Scientist: The target is thiol-disulfide oxidoreductase DCC from Alphaproteobacteria, possibly a single domain of it: MKIFYDNKCNICSKEIQFYKKRNIKSIEWIGIHNNTEKLNKANISKESSLKEIHIIDENNNVYKGVDAFIVLWKNFKYFRYLAIIINFYPIKILAKFAYKIFAKYRFKKLYKFN

The starting antibody Fv, numbered sequentially along each chain, is: VH: EVQLVESGGGLIQPGGSLRLSCAASGLTVSDYTMSWVRQAPGKGLEWVSVIDPDGSTNYADSVKGRFTISRDNSKNTLYLQMNSLRAEDTAVYYCAREGSGLDSWGQGTLVTVSS VL: DIQMTQSPSSLSASVGDRVTITCQASQDIERFLNWYQQKPGKAPKLLIYDAKNLYTGVPSRFSGSGSGTDFTFTISSLQPEDIATYYCQQGYNTPYTFGQGTRLEIK

Here is the predicted structure of the unmutated complex.
């Protein structure tokens, strides 16, 4: 499993370190700003990867946003139960909406100045 | 107001070492991507090194293995440790913060490597 | 490493002229290109980020365009204070290389 994350985002970096400490499976954690060759091999643009998290599973399936977090959480002792809850259809739709707002706010804060 | 102030430059012989400092105010160094950029006299800009918020570092090939970027969060200061200095390292060294580009720069500190 | 090639290396123009500087990347860098202005004895200033976005406080006579490998920087009406050296820089992947610079002078 490969996780592409924004390593210039402080919030994102702290979140990734939280998961790394608790990881019970082998996961390749890829910061996107110095690994564009790995992004290109996965057919993922850097622009797309800055806007939301991307995960590639063992079967080369690509997951984004909330769907990526669900796949990630299934690899942890206790977070797999959160994955089950969030994957429930009405809850998943709410989570996707909330994540969309968060990802837009995060992207604007980090990469746009007014 | 963001301010970046470099220090530690000077004259040094080839093979010597220097440590540059970049004192920051108006920002927390560990929250941002921070870079060193140098400019040899009469020449263009050359990117040297970067440290990202997750602590990962990267270097230009010309300095890899000789220079080390670091930060001290208690002093809100970025550092560049320069070892095995060469004449071609002679330059003004700028520290800079990355937002959507290098949007804040210090005034630079001169490093001269001469025998 | 991604090489950045600027053209021209130097340029003379009259006040009021439209000035164009180009920057070519050795590979596709999407839109991750920045433009800087540097006056003698001073630190560079960011003018344009991500190919086309004007940085805060930068006059509207400055603009940028392009994506992929070919990028253009334009001053719509040159002013005397625009005498400087201009640099492009890719922000796509480390090392974040600069172009060689374009020295702009008034005729």
């Amino acid at each position: 499993m490969k996780i592409f994350y924004d390593n210039k985002c402080n919030i994102c970096s702290k979140e990734i370190q939280f998961y790394k400490k608790r990881n019970i499976k082998s996961i390749e954690w890829i910061g996107i700003h110095n690994n564009t060759e790995k992004l290109n091999k996965a057919n993922i643009s850097k622009e797309s990867s800055l806007k939301e998290i991307h995960i590639i599973d063992e079967n080369n399936n690509v997951y984004k946003g909330v769907d990526a977090f669900i796949v990630l959480w299934k690899n942890f002792k206790y977070f797999r139960y959160l994955a089950i809850i969030i994957n429930f259809y009405p809850i998943k739709i709410l989570a996707k909406f909330a994540y969309k707002i968060f990802a837009k706010y995060r992207f604007k804060k980090l990469y746009k100045f007014n | 107001e963001v301010q970046l102030v470099e220090s530690g430059g000077g004259l040094i012989q080839p093979g010597g070492s220097l440590r540059l400092s970049c004192a920051a105010s108006g920002l927390t160094v560990s929250d941002y991507t921070m870079s060193w950029v140098r400019q040899a006299p009469g020449k263009g800009l050359e990117w040297v090194s970067v440290i990202d918020p997750d602590g990962s570092t990267n270097y230009a090939d010309s300095v890899k293995g000789r220079f080390t970027i670091s930060r001290d969060n208690s002093k809100n200061t970025l550092y560049l440790q320069m070892n095995s200095l060469r004449a071609e390292d002679t330059a003004v060294y700028y520290c800079a913060r990355e937002g959507s580009g290098l949007d804040s720069w210090g005034q630079g500190t001169l490093v001269t490597v001469s025998s | 490493d991604i090489q950045m090639t600027q053209s021209p290396s130097s340029l003379s123009a009259s006040v009021g002229d439209r000035v164009t500087i180009t920057c070519q990347a050795s590979q596709d860098i999407e839109r991750f290109l920045n433009w800087y202005q540097q006056k003698p004895g001073k630190a560079p200033k960011l003018l344009i980020y991500d190919a086309k976005n004007l940085y805060t406080g930068v006059p509207s006579r400055f603009s940028g365009s392009g994506s992929g490998t070919d990028f253009t920087f334009t001053i719509s009406s040159l002013q005397p204070e625009d005498i400087a050296t201009y640099y492009c820089q890719q922000g796509y992947n480390t090392p974040y290389t600069f172009g060689q610079g374009t020295r702009l002078e008034i005729k």

Colleague: The structures and binding effects here are all model predictions, so experiments might show something different.

Scientist: What happens with heavy T33Y and P53N?

Colleague: That is a predicted loss. Heavy T33 in CDR-H1 rests against target K8, while the larger tyrosine also hydrogen-bonds to target N7 and N34. Heavy N53 in CDR-H2 keeps proline's contact with target K8 but gives up N10. Heavy D52, D54 and S56 all lose contacts, so the tyrosine may crowd its neighbours.

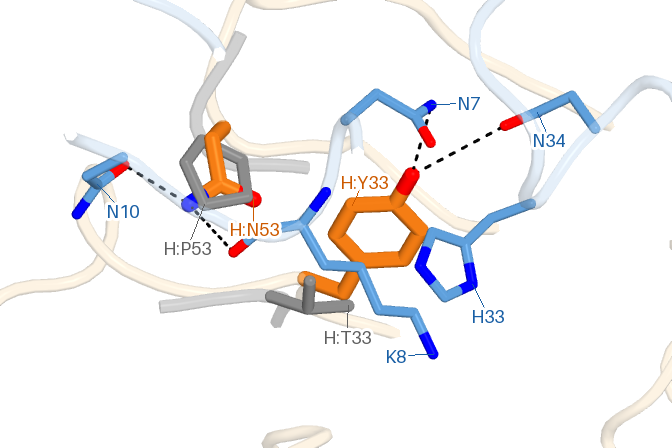
Heavy T33Y and P53N near target N7, K8, N10, H33 and N34, with old side chains gray, new ones orange and target residues blue. Here and below, any dashes link polar atoms that lie close in one sampled model; the description keeps to bonds found in a majority of the models.

Scientist: And heavy T33V with D52N?

Colleague: The predicted effect is negative. Valine still touches target K8, but heavy D52 hydrogen-bonds to target N7, whereas asparagine only grazes it. Removing an acid beside a lysine may hurt, though the changes aren't separated.

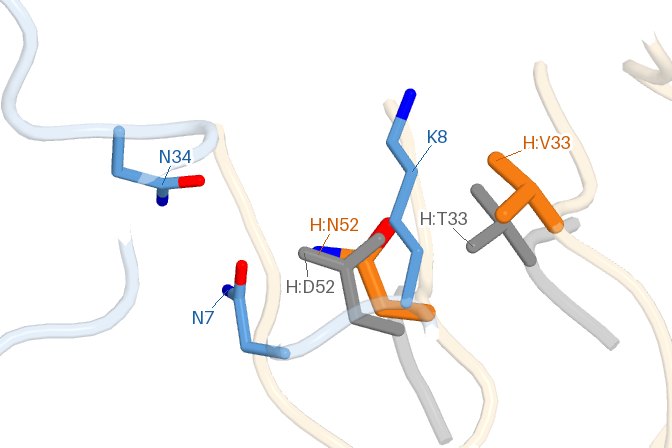
Heavy T33V and D52N with target N7, K8 and N34.

Scientist: What about light T56H?

Colleague: The prediction is essentially unchanged. This CDR-L2 threonine has no stable contact, and histidine merely brushes target N114.

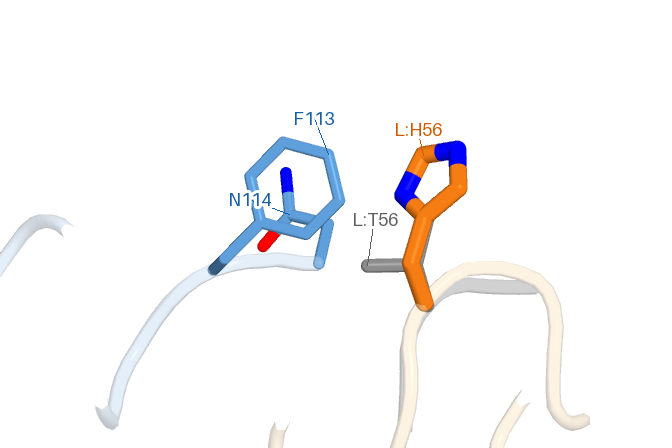
Light T56H with target F113 and N114.

Scientist: Suppose we combine heavy E98D with light E30I and N93Q.

Colleague: A large predicted loss follows. In the reference, heavy E98 forms a salt bridge with target K8, light E30 hydrogen-bonds to the backbone of target K46 and E47, and light N93 to that of N35 and T36. The mutant cannot be placed reliably, so I can't single out a cause.

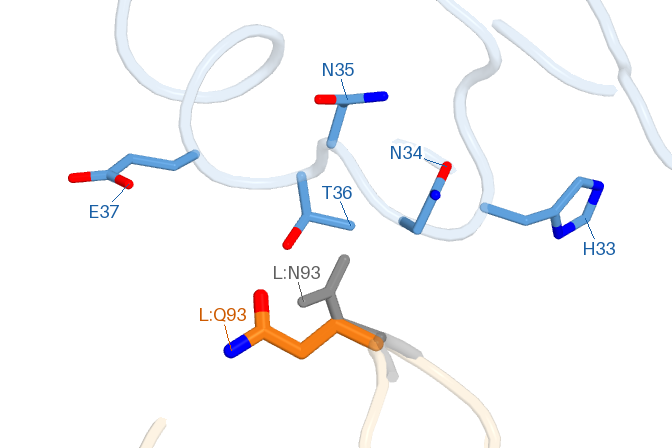
Light N93Q, laid onto the earlier design's pose, with target H33 through E37.

Scientist: How about light Y92W, N93H and Y96H, all in CDR-L3?

Colleague: The predicted effect is neutral. Tryptophan still lies against target T36 and K46 but drops the hydrogen bond to N40. Light H93 keeps a bond to target T36, while H96 loses tyrosine's hold on K8 and H33. New contacts with target F113 elsewhere may compensate.

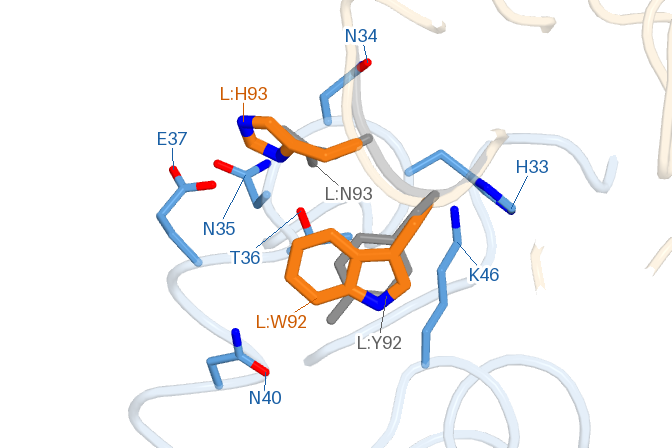
Light Y92W and N93H with target H33 through E37, N40 and K46.

Scientist: And light Y49I with N93Q?

Colleague: Neither a gain nor a loss is predicted. Light Y49, in the framework, only skims the target's C-terminal tail, and isoleucine makes no lasting contact. Glutamine gives up the backbone bonds but still hydrogen-bonds to target T36, which may be enough.

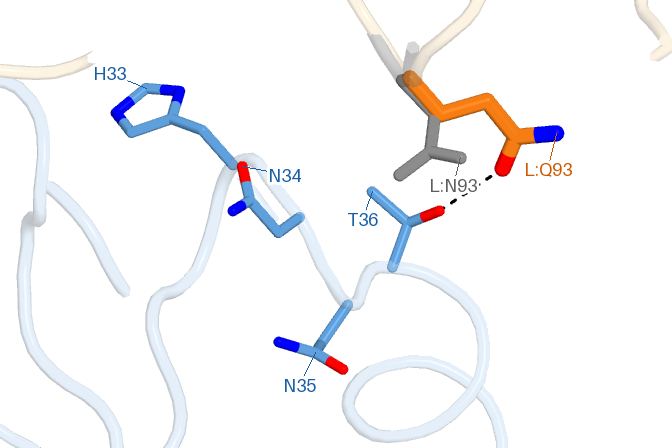
Light N93Q with target H33 through T36.

Scientist: What does light E30Y do alone?

Colleague: It brings a large predicted loss, with no trustworthy pose. This CDR-L1 glutamate sits near target E47, a like charge, yet accepts hydrogen bonds from the backbone of K46 and E47. I infer that those bonds outweigh the repulsion. Isoleucine, in the earlier mutant, cannot make them either.

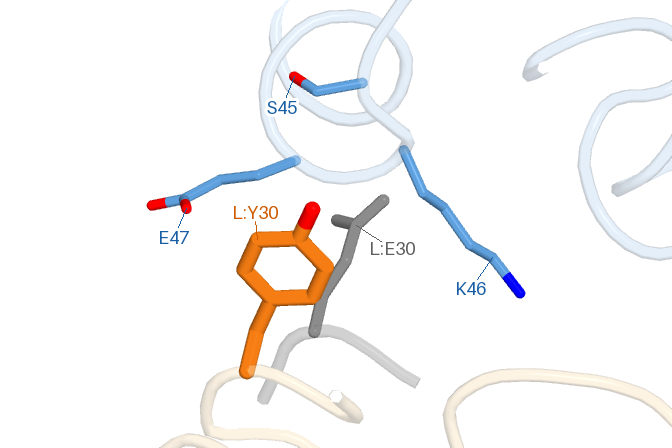
Light E30Y with target S45, K46 and E47.

Scientist: Next, heavy P53Q and D54Y?

Colleague: The predicted effect is strongly negative. Heavy P53 lies against target K8 and N10, and heavy D54 hydrogen-bonds to target Y5. Larger side chains may not fit, but the mutant's pose is too uncertain to tell.

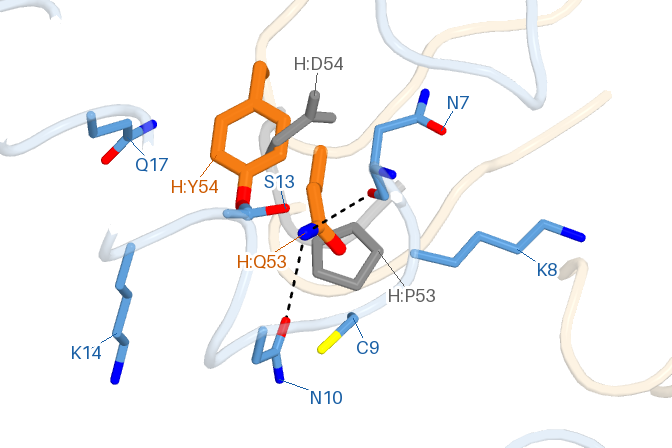
Heavy P53Q and D54Y with target N7 through N10, S13, K14 and Q17.

Scientist: What about heavy T33S?

Colleague: That is a predicted gain, and it becomes the reference. Serine touches target K8 as threonine does. Heavy G99 gains a backbone hydrogen bond to that lysine, and heavy D103 and light Y49 engage target F113, although some contacts with N7 and K8 go. Shedding a methyl group may let the lysine settle differently.

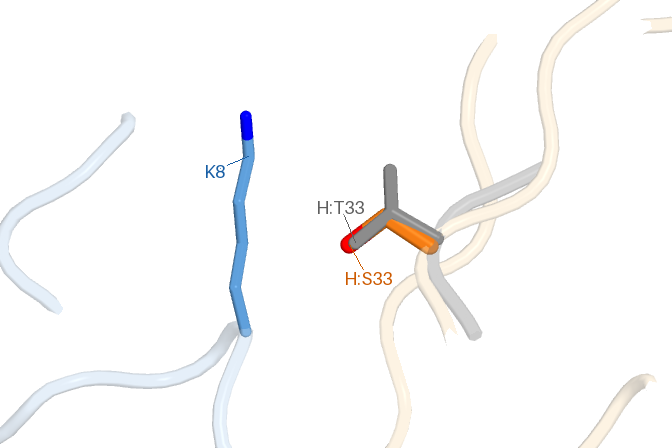
Heavy T33S with target K8.

Scientist: On that background, heavy P53N alone?

Colleague: Here the predicted effect is negative. Proline rests on target K8, C9 and N10. Asparagine, whose backbone has the NH that proline lacks, adds a backbone bond with target N7, plus a hydrogen bond to N10. But in CDR-H3, heavy G99 releases target K8 and heavy S100 releases Y111, which may cost more.

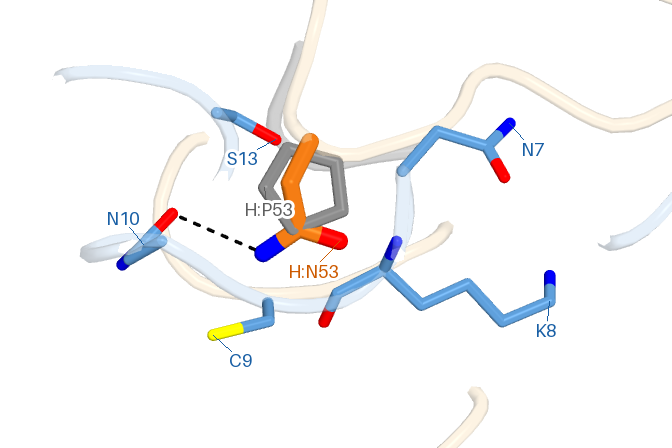
Heavy P53N with target N7 through N10 and S13.

Scientist: And heavy S100F?

Colleague: A loss is predicted. Serine hydrogen-bonds to the backbone of target Y111 and touches F113. Phenylalanine spreads over target L110, Y111 and K112 without that bond, and heavy D103 also leaves target F113. The ring may be too bulky here.

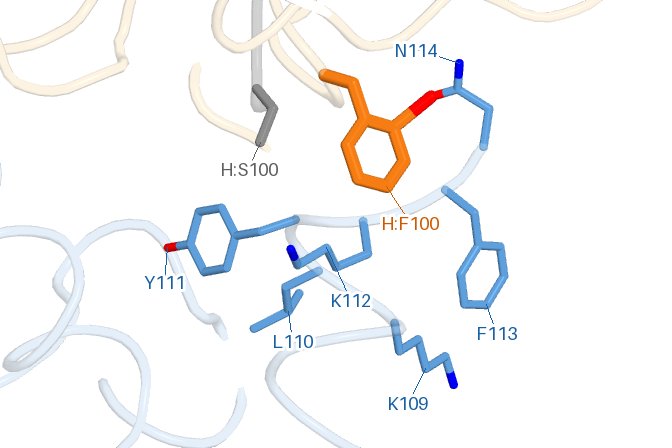
Heavy S100F with target K109 through N114.

Scientist: What of heavy P53R with light L54V and Y92R?

Colleague: The predicted loss is large. Heavy R53 adds hydrogen bonds to target K8 and N10, but heavy D31 loses its own to N10. Light R92 keeps the bond to target N40 while losing the T36 contact and the backbone bond to K46. Light 54 hardly touches the target either way. Both arginines sit beside target lysines, so repulsion may contribute.

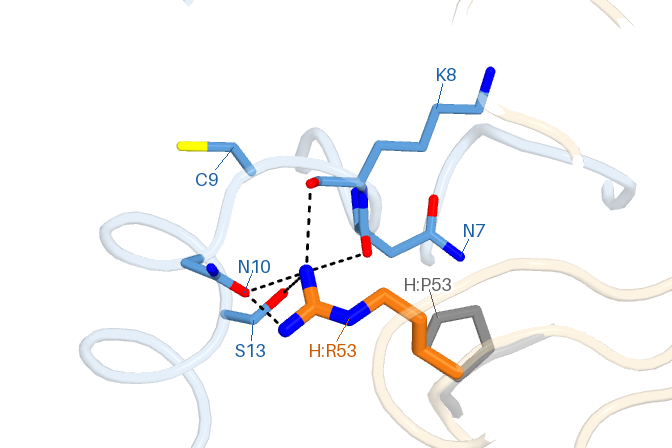
Heavy P53R, with the old binder laid onto the new pose, near target N7 through N10 and S13.

Scientist: How do heavy G99K and G101P fare?

Colleague: Their predicted effect is positive, making this the new reference. Heavy G99 has a backbone bond to target K8, and G101 has no stable contact. Both replacements press against target F113, while heavy S33 and D52 make polar contacts with target K8. Covering the aromatic ring or stiffening CDR-H3 could explain it, but neither change is tested alone.

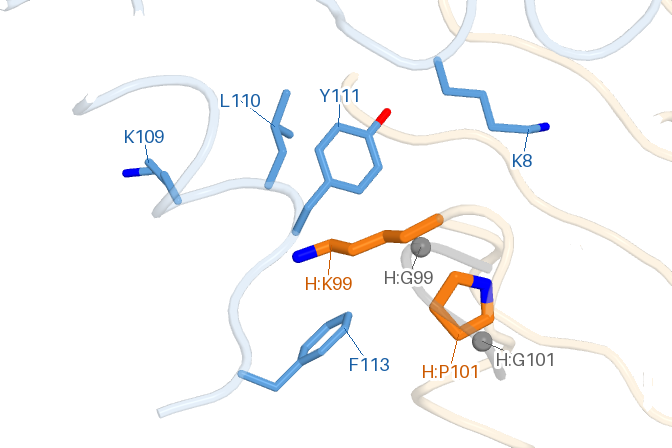
Heavy G99K and G101P with target K8, K109, L110, Y111 and F113.

Scientist: Then heavy D103E with light N93T?

Colleague: Together they give a predicted loss. Glutamate touches target F113 as aspartate does. Threonine keeps a hydrogen bond to target T36 but loses the backbone bonds to N35 and T36. Earlier mutants lose those without a net penalty, so the contacts don't settle the cause.

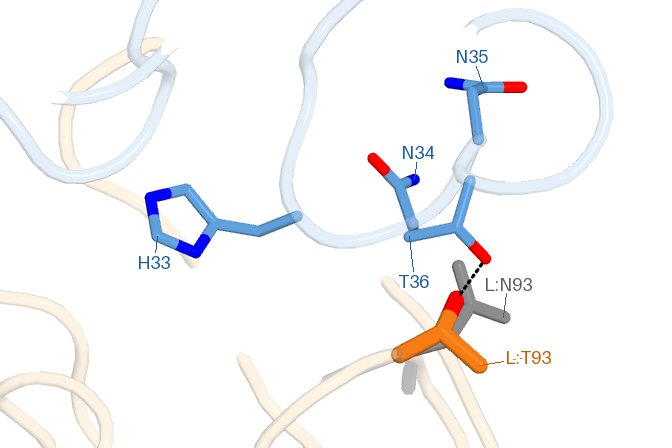
Light N93T with target H33 through T36.

Scientist: What about heavy P53N, E98D and D103N together?

Colleague: They yield a predicted gain and are carried into the reference. Heavy N53 adds a backbone bond with target N7 and contact with C9 while keeping K8 and N10, and heavy D54 regains target Y5. The shorter heavy D98 retains the salt bridge to target K8, and heavy N103 stays on target F113 without aspartate's charge. Since P53N alone is unfavourable on an earlier reference, either context matters or the other changes outweigh it.

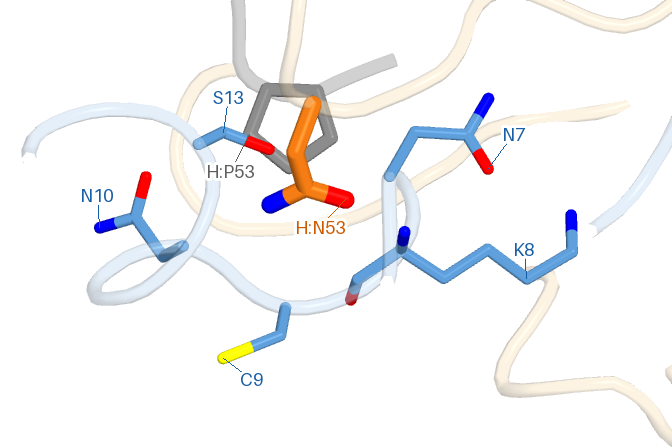
Heavy P53N with target N7 through N10 and S13.

Scientist: And heavy S33M and P101L with light T56S?

Colleague: The effect is predicted to be strongly negative. Heavy M33 still touches target K8, and heavy L101 and light S56 still reach target F113. However, heavy D52 and N53 lose contacts with target N7. Methionine may crowd that loop, or CDR-H3 may miss proline's rigidity.

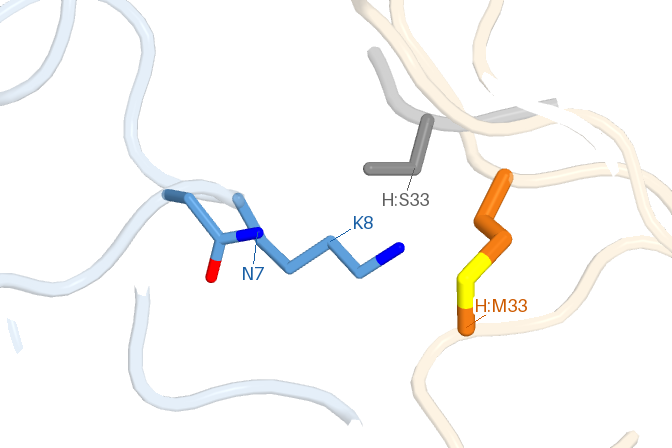
Heavy S33M with target N7 and K8.

Scientist: What happens with heavy S33K and D54I?

Colleague: There is a large predicted loss, and no dependable pose. Lysine replaces a small residue beside target K8 with a long, like-charged one, and isoleucine cannot reproduce aspartate's hydrogen bond to target Y5. Either could be responsible.

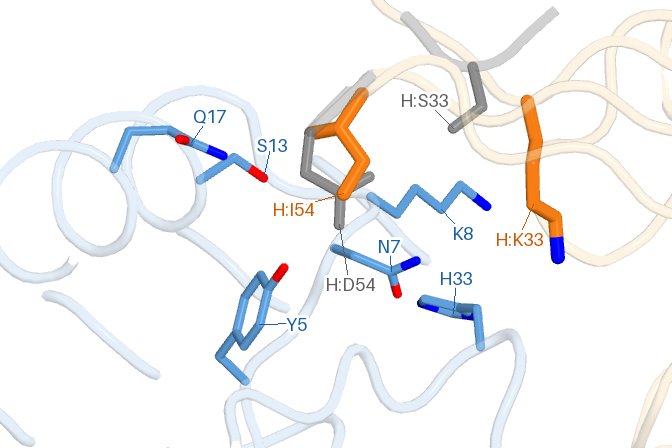
Heavy S33K and D54I with target Y5, N7, K8, S13, Q17 and H33.

Scientist: Which design is best overall?

Colleague: The one with heavy T33S, P53N, E98D, G99K, G101P and D103N, and the original light chain. It has a confidently modelled interface and a large predicted gain over the start: VH: EVQLVESGGGLIQPGGSLRLSCAASGLTVSDYSMSWVRQAPGKGLEWVSVIDNDGSTNYADSVKGRFTISRDNSKNTLYLQMNSLRAEDTAVYYCARDKSPLNSWGQGTLVTVSS VL: DIQMTQSPSSLSASVGDRVTITCQASQDIERFLNWYQQKPGKAPKLLIYDAKNLYTGVPSRFSGSGSGTDFTFTISSLQPEDIATYYCQQGYNTPYTFGQGTRLEIK

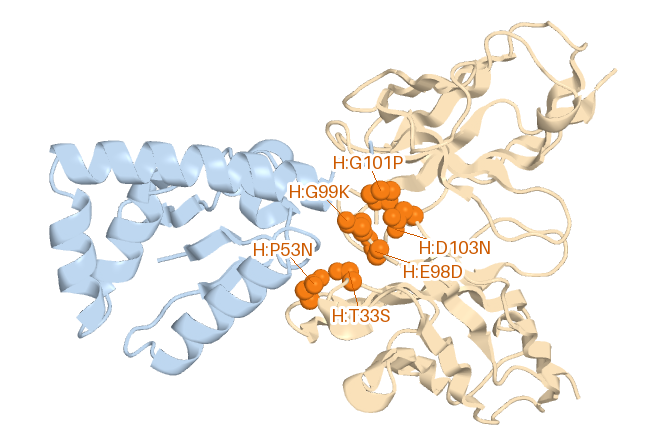
The final complex, with the target pale blue, the binder pale orange and side chains that differ from the start as orange spheres.

Scientist: So what does this target want from a binder?

Colleague: The predictions favour acids at heavy 52 and 98 around target K8, with a small serine at heavy 33. Heavy D31, N53 and D54 supply hydrogen bonds to target N10, N7 and Y5, though the asparagine succeeds only in combination. Target F113 is best covered by heavy K99, P101 and N103, helped by light Y49, Y55 and T56, with heavy 100 kept small against target Y111.

On the light chain, they favour glutamate at 30 for the backbone of target K46 and E47, an aromatic at 92, and a hydrogen-bonding side chain at 93 for target T36. They disfavour a ring at light 30 or heavy 100 and, on evidence from combined changes only, bulky or positive side chains at heavy 33, 53 and 54.